The surface we are concerned with ran across several β-strands, an adjoining helix and a short loop of a DUF4177 domain-containing protein from Cyanophyceae. It mixed hydrophobic side chains with acidic and basic ones, and the binder covering it was a nanobody of 126 residues. Every structure here was a computer model of the two proteins together, and every outcome a prediction drawn from such models, with nothing measured.

The target sequence was: MYQWEYRTVKFYAQGSLDAGRINEIELEDILNELGARGWELVTILPGTRANGELFDFVAVLKREVNS

The starting nanobody was: QVQLVESGGGLVQAGGSLRLSCAASGRTSRIYVTGWYRQAPGKQRELVAAIRRSGGTKYGDFVKGRFTISRGNAKNTVYLQMNSLSVEDTAVYYCAAAGYDIYSPKEDWEDLFLYWGQGTQVTVSS

Folding the sequences together gives this model.
């Protein structure tokens, strides 16, 4: 029987002229560090301002809980 | 890519005060949350305080208003002012940082901090 704990973390997009872009290298580095601690990425939820510009995104993480 | 160096630890008598500093270097523009943890011998590490880039703060329940976390003018240094110290505050204090904001409702953020300093010893004598 698998039980999961979930966490959310927020990343901010930088540079308004690059709206909608994710810094792939930084995201990959962070995800690998979290993965080394047992966190699996479930999904990424983009956050946009009223003008449609990407402002931030939320990563949803899960890790197996041994109970 | 981010290096954290703690300073300000030492020996202090009960009732006394210390100010810890955490200096960050490297890719410091990526730091969104900085916190202090402590670990006494034989105990688990526990959150002392955390501060967001936005200025929001969080404290462990045992702090009871005695400690204050703050950020220096250059924003690469985070301070922990510790007042009214008791023997139970004796521990190694660690600075920790994350490259993202943490909004989890759970108090146990430890596994989400990616960068850690080597620690500074605080010893409170009776």
């Amino acid at each position: 029987m698998y039980q999961w704990e979930y966490r959310t973390v927020k990343f901010y997009a930088q540079g308004s002229l690059d709206a909608g872009r994710i810094n792939e290298i930084e995201l990959e580095d962070i995800l690998n560090e979290l993965g080394a601690r047992g966190w699996e990425l479930v999904t990424i939820l983009p956050g946009t301002r009223a003008n449609g510009e990407l402002f931030d995104f939320v990563a949803v993480l899960k890790r197996e809980v041994n109970s | 890519q981010v290096q954290l160096v703690e300073s300000g630890g030492g020996l202090v008598q009960a009732g006394g005060s210390l100010r810890l500093s955490c200096a960050a270097s490297g890719r410091t523009s990526r730091i969104y949350v900085t916190g202090w943890y402590r670990q006494a011998p034989g105990k688990q590490r526990e959150l002392v305080a955390a501060i967001r880039r936005s200025g929001g703060t969080k404290y462990g329940d045992f702090v009871k208003g005695r400690f204050t976390i703050s950020r220096g003018n250059a924003k690469n240094t985070v301070y922990l002012q510790m007042n009214s110290l008791s023997v139970e505050d004796t521990a190694v204090y660690y600075c920790a940082a994350a490259g993202y904001d943490i909004y989890s409702p759970k108090e146990d953020w430890e596994d989400l901090f990616l960068y850690w300093g080597q620690g500074t010893q605080v010893t409170v004598s009776s």

Numbering ran sequentially along each chain, with no antibody scheme. Each trial edited the best nanobody so far, which I'll call the parent sequence.

Trial 1 made L114→D in CDR3. The starting design had no reliable placement on the target, so the leucine's contacts were unknown. Predicted affinity was lower. The variant could not be placed either, leaving no structural explanation.

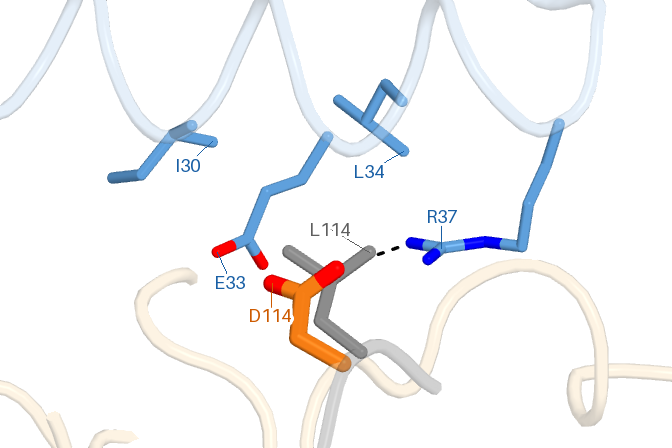
L114→D is shown near target I30, E33, L34 and R37, with the old side chain gray, the new one orange and target residues blue. Only one of the repeated predictions is pictured each time, with dashes for its possible hydrogen bonds; the text counts only contacts that most of the models share.

Trial 2 tried R27→V in CDR1, again at a residue with unknown partners. The edit was predicted to be tolerated, with no real gain, and was not kept. The binding arrangement stayed uncertain.

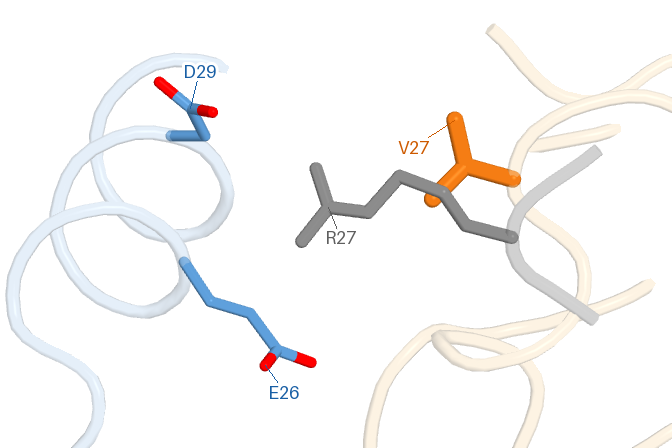
R27→V is shown with target E26 and D29.

In trial 3, D101→F replaced a CDR3 aspartate whose contacts were likewise unresolved. This was predicted to be damaging. Without a dependable complex, I can't say whether the lost charge or the added bulk mattered.

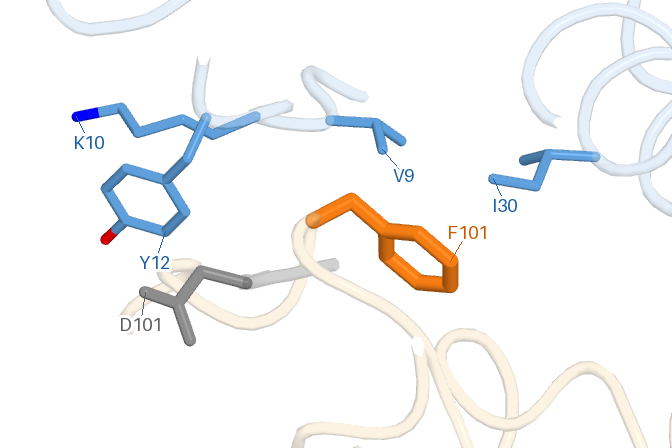
D101→F appears beside target V9, K10, Y12 and I30.

Trial 4 made G99→K, at a CDR3 glycine with no assignable contacts. Predicted affinity was higher, and the variant became the parent sequence. The nanobody now settled on the target, with K99 against target I30. Lysine's long hydrocarbon stem may have supplied useful packing in this background.

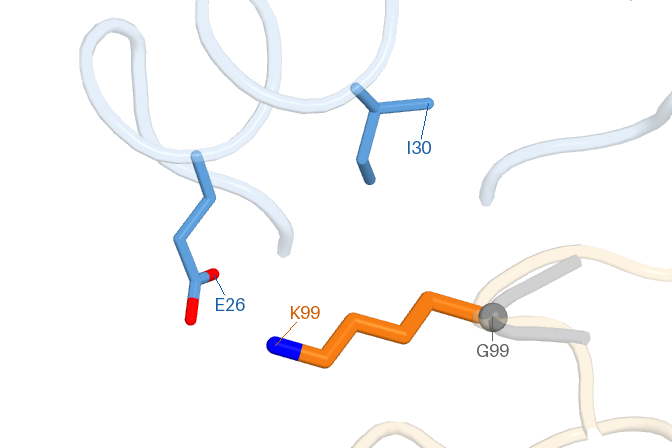
G99→K is shown with target E26 and I30.

Trial 5 combined K58→D/Y115→K. K58 in CDR2 had no lasting contact with the target, while Y115 in CDR3 only grazed target E33. The pair was predicted to be advantageous and was carried forward. K115 formed a salt bridge with E33, and D58 remained unengaged. Elsewhere, binder Y32 gained packing on target A19, and binder Y103 gained packing and a backbone hydrogen bond with target T8. Binder D111 and L112 lost their packing on target R63 and W39, respectively. Pairing a positive charge with the acidic helix was the likeliest benefit, though neither edit was tested alone.

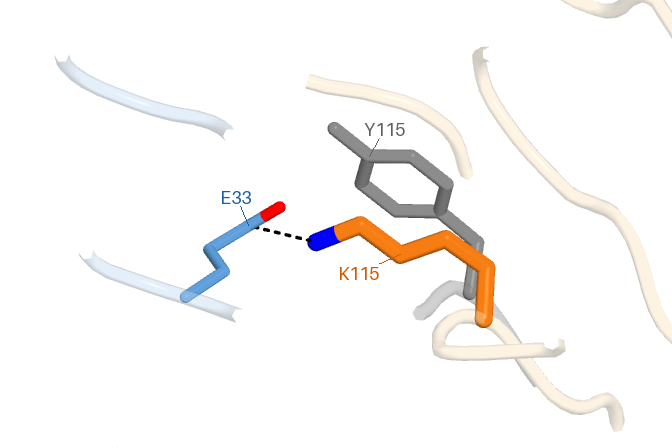
Y115→K is drawn next to target E33.

Trial 6 made D108→I in CDR3, where the aspartate lay against target R7 and hydrogen-bonded to it through its own backbone. Predicted affinity was far lower, and the model no longer settled on a complex. An acidic residue probably suited the neighbouring arginine, or supported the loop's shape, in a way that branched, nonpolar isoleucine could not.

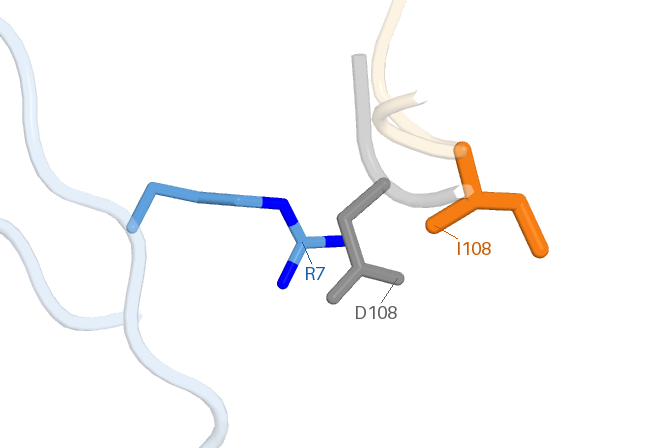
D108→I is overlaid on the parent sequence's pose beside target R7.

Trial 7 paired I102→V/D111→A in CDR3. I102 brushed target T8, and D111 made salt bridges with target R7 and R63. The combination was predicted to be severely damaging. No trustworthy placement remained. Removing the carboxylate between those arginines seemed a likelier cause than trimming the isoleucine, but the trial could not separate them.

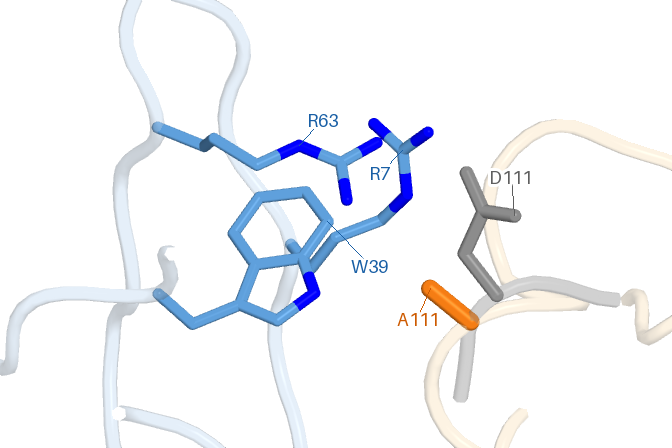
D111→A is overlaid on the parent sequence's pose with target R7, W39 and R63.

Trial 8 made S104→G, removing a CDR3 serine that hydrogen-bonded to target T8 through both backbone and side chain. Predicted affinity rose, and the edit joined the parent sequence. G104 made no steady contact, binder Y103 lost its hold on T8, and binder R30 lost a hydrogen bond to the backbone of target R21. These losses did not explain the gain. Perhaps glycine allowed a less strained turn.

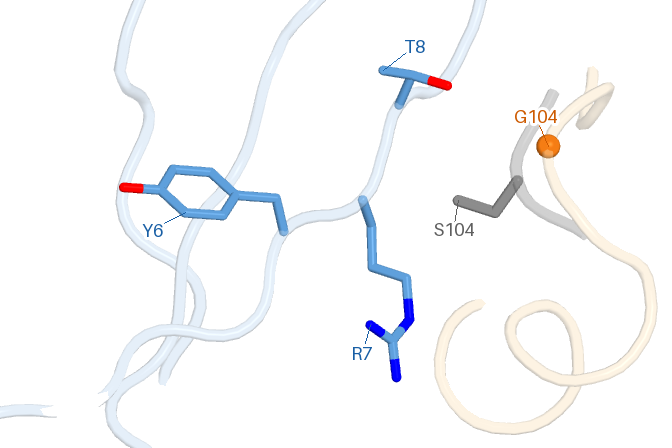
S104→G is shown along target Y6, R7 and T8.

Trial 9 tested R30→S/D108→G. R30 in CDR1 packed against target E26 and formed a salt bridge with it, while D108 rested on target R7. Together the edits were predicted to be damaging. S30 no longer engaged the target, and G108 kept only the backbone hydrogen bond. Binder D111 lost its salt bridge to R7, although binder R27 gained one with E26 and binder L112 reached target W39. Those new contacts apparently did not make up for the losses.

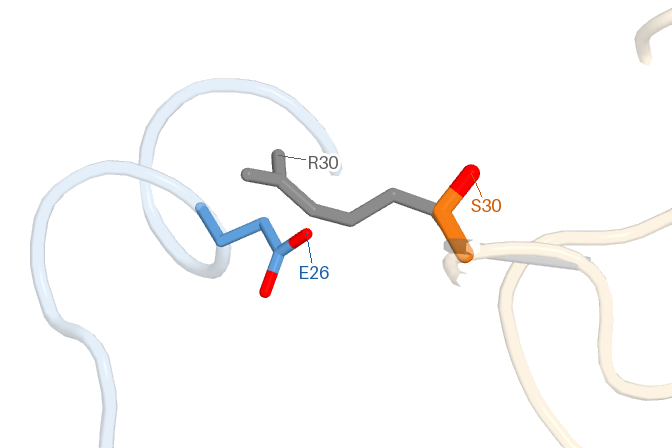
R30→S is shown beside target E26.

In trial 10 the edits were D108→N/L112→W. Both original residues lay against target R7, and L112 also touched target V9. Predicted affinity fell sharply, and the nanobody's position became uncertain. Tryptophan may have been too large for the leucine's space, though neutralizing D108 could also have contributed.

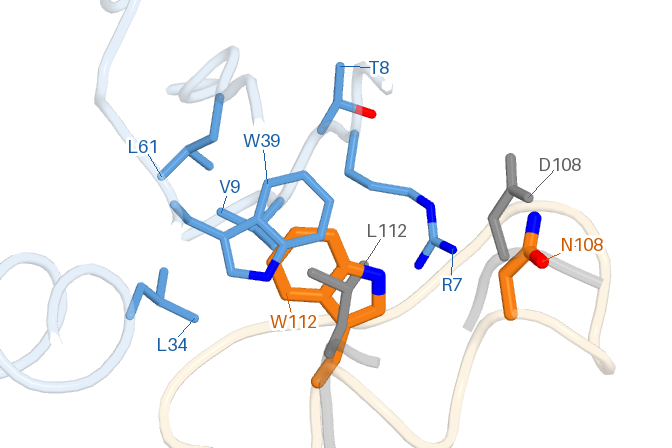
D108→N/L112→W appears among target R7, T8, V9, L34, W39 and L61.

Trial 11 made Y32→V/Y100→W. Y32 in CDR1 rested on target Y12, L17 and A19, while Y100 in CDR3 sat among target V9, F11, I30 and L34. The pair was predicted to be strongly damaging, and no clear binding arrangement survived. The hydrophobic patch between strand and helix may have fitted tyrosine but not a larger ring system, although valine's share was unknown.

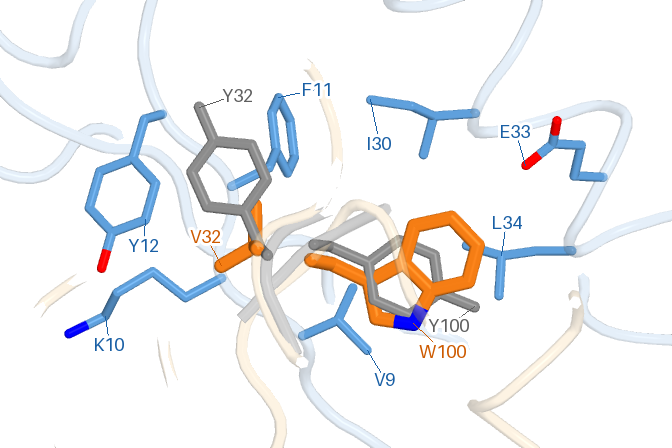
Y32→V/Y100→W is shown with target residues including V9, F11, Y12, I30 and L34.

Trial 12 made F113→S, at a CDR3 residue that only skimmed target R37. Predicted affinity was much lower, and the complex could not be placed reliably. So slight a contact did not account for that. The phenyl ring may instead have braced CDR3 within the nanobody.

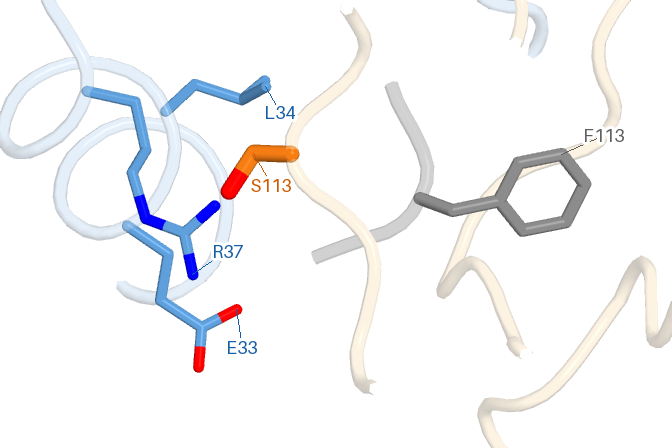
F113→S is overlaid on the parent sequence's pose near target E33, L34 and R37.

Trial 13 tried D101→S. The aspartate paired backbone to backbone with target K10, and both packed against and hydrogen-bonded to target Y12. The edit was predicted to be very damaging. Serine kept the backbone bond but lost Y12, and binder D111 lost its salt bridge to target R7. With phenylalanine also unfavourable earlier, this position seemed to need aspartate's particular reach and hydrogen-bonding chemistry.

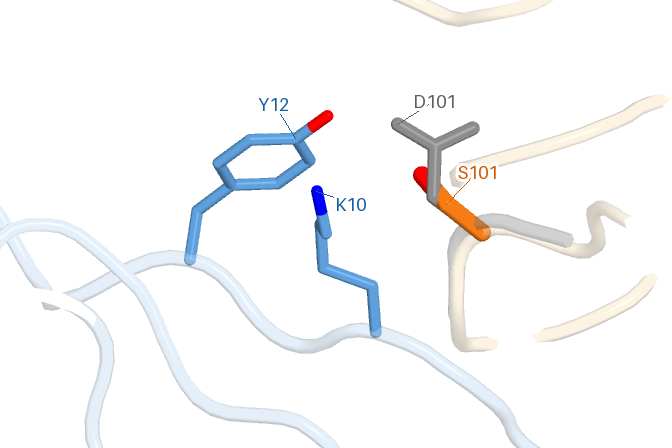
D101→S is drawn with target K10 and Y12.

Trial 14 combined Y32→Q/K99→G. Y32 lay on target Y12, L17 and A19, while K99 touched target I30 and by now formed a salt bridge with target E33. Predicted affinity was higher, and this became the parent sequence. Q32 hydrogen-bonded to the backbone of target A19 and G20, G99 lightly touched target F11 and I30, and binder R30 gained a salt bridge with target D29. Glutamine's amide plausibly suited the loop's exposed backbone. The lysine from trial 4 may have become dispensable once binder K115 also served E33, but the edits' separate effects were unknown.

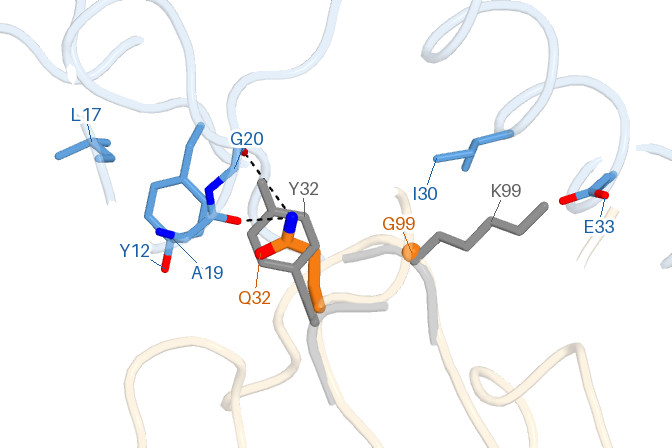
Y32→Q/K99→G is shown with target Y12, L17, A19, G20, I30 and E33.

Trial 15 made D108→G/K115→Y, altering the residue on target R7 and the salt-bridge partner of target E33. The result was a far lower predicted affinity. G108 kept its backbone bond, and Y115 offered E33 a neutral hydrogen bond. Binder D111 again lost its salt bridge to R7, while binder Q32, D111 and L112 gained packing on target Y12, R63 and W39, respectively. Extra packing seemed a poor substitute for charge pairing, though either edit could have driven the decline.

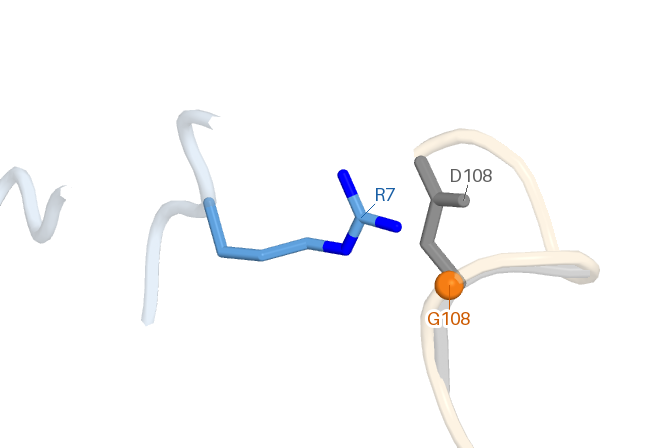
D108→G is shown beside target R7.

Trial 16 made Q32→I, replacing the amide that bonded to the backbone of target A19 and G20. It was predicted to be tolerated, with affinity essentially unchanged, and the parent sequence kept glutamine. I32 only grazed those residues, and binder R30 lost its salt bridge to target E26. Glutamine's hydrogen bonds therefore appeared not to be essential.

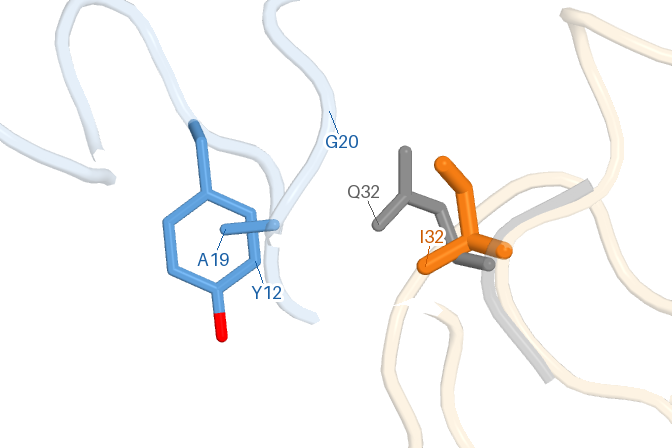
Q32→I appears near target Y12, A19 and G20.

Trial 17 paired R53→N/D108→N. R53 in CDR2 lay against target D18 and A19 and hydrogen-bonded to the D18 backbone, while D108 sat on target R7. The pair was predicted to be damaging. N53 made no lasting contact, and binder Q32 lost its bond to A19, whereas N108 preserved the contacts with R7. That pointed toward the loss of arginine's long reach, without excluding a cost from the missing charge at 108.

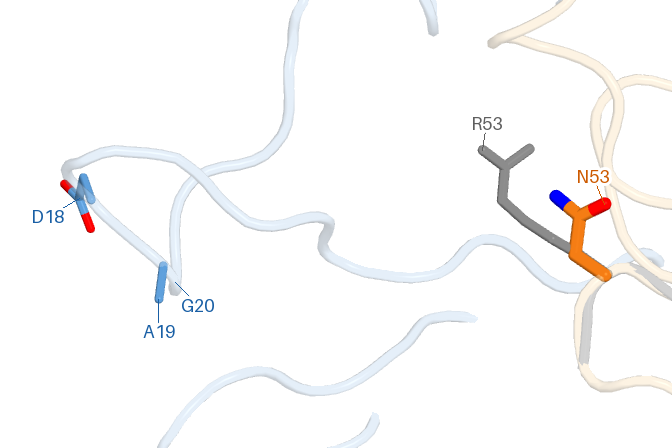
R53→N is shown with target D18, A19 and G20.

The best design overall came from trial 14 and differed from the start by Y32→Q/K58→D/S104→G/Y115→K. Its predicted affinity was far higher than the start's, and its interface was modelled with moderate confidence.

Its sequence was: QVQLVESGGGLVQAGGSLRLSCAASGRTSRIQVTGWYRQAPGKQRELVAAIRRSGGTDYGDFVKGRFTISRGNAKNTVYLQMNSLSVEDTAVYYCAAAGYDIYGPKEDWEDLFLKWGQGTQVTVSS

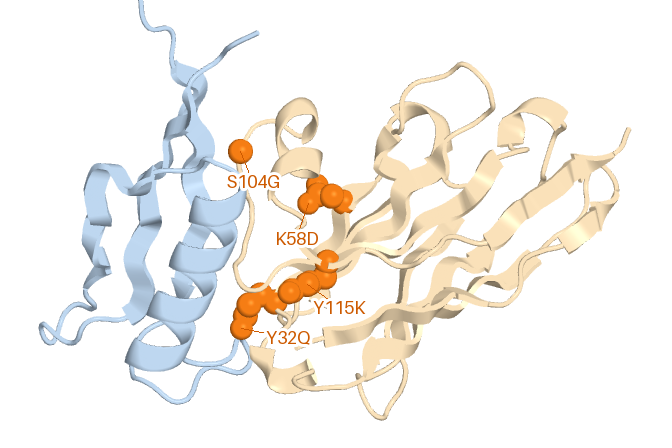
The whole final complex is shown with the target pale blue, the binder pale orange and side chains that differ from the start as orange spheres.

So what did this target want from a binder? The predictions favoured an interface carried mainly by CDR3. Binder Y100 covered the hydrophobic patch between strand and helix, with L112 against target R7 and V9, and L114 against target E33, L34 and R37. Along the strands they favoured aspartates, with binder D101 at target K10 and Y12, D108 at target R7, and D111 between target R7 and R63. The acidic side of the helix suited positive partners, binder K115 for target E33 and binder R30 for target E26 and D29. At the target's loop, binder R53 supplied a long polar side chain, while position 32 accepted glutamine or isoleucine.

The predictions also favoured glycine at binder position 104 and phenylalanine at 113, possibly for loop shape, since neither made much contact. They argued against replacing those aspartates or putting an acid at 114 and, on the less certain evidence of paired edits, against tryptophan at 100 or 112 and against removing the positive side chains at 30, 53 and 115.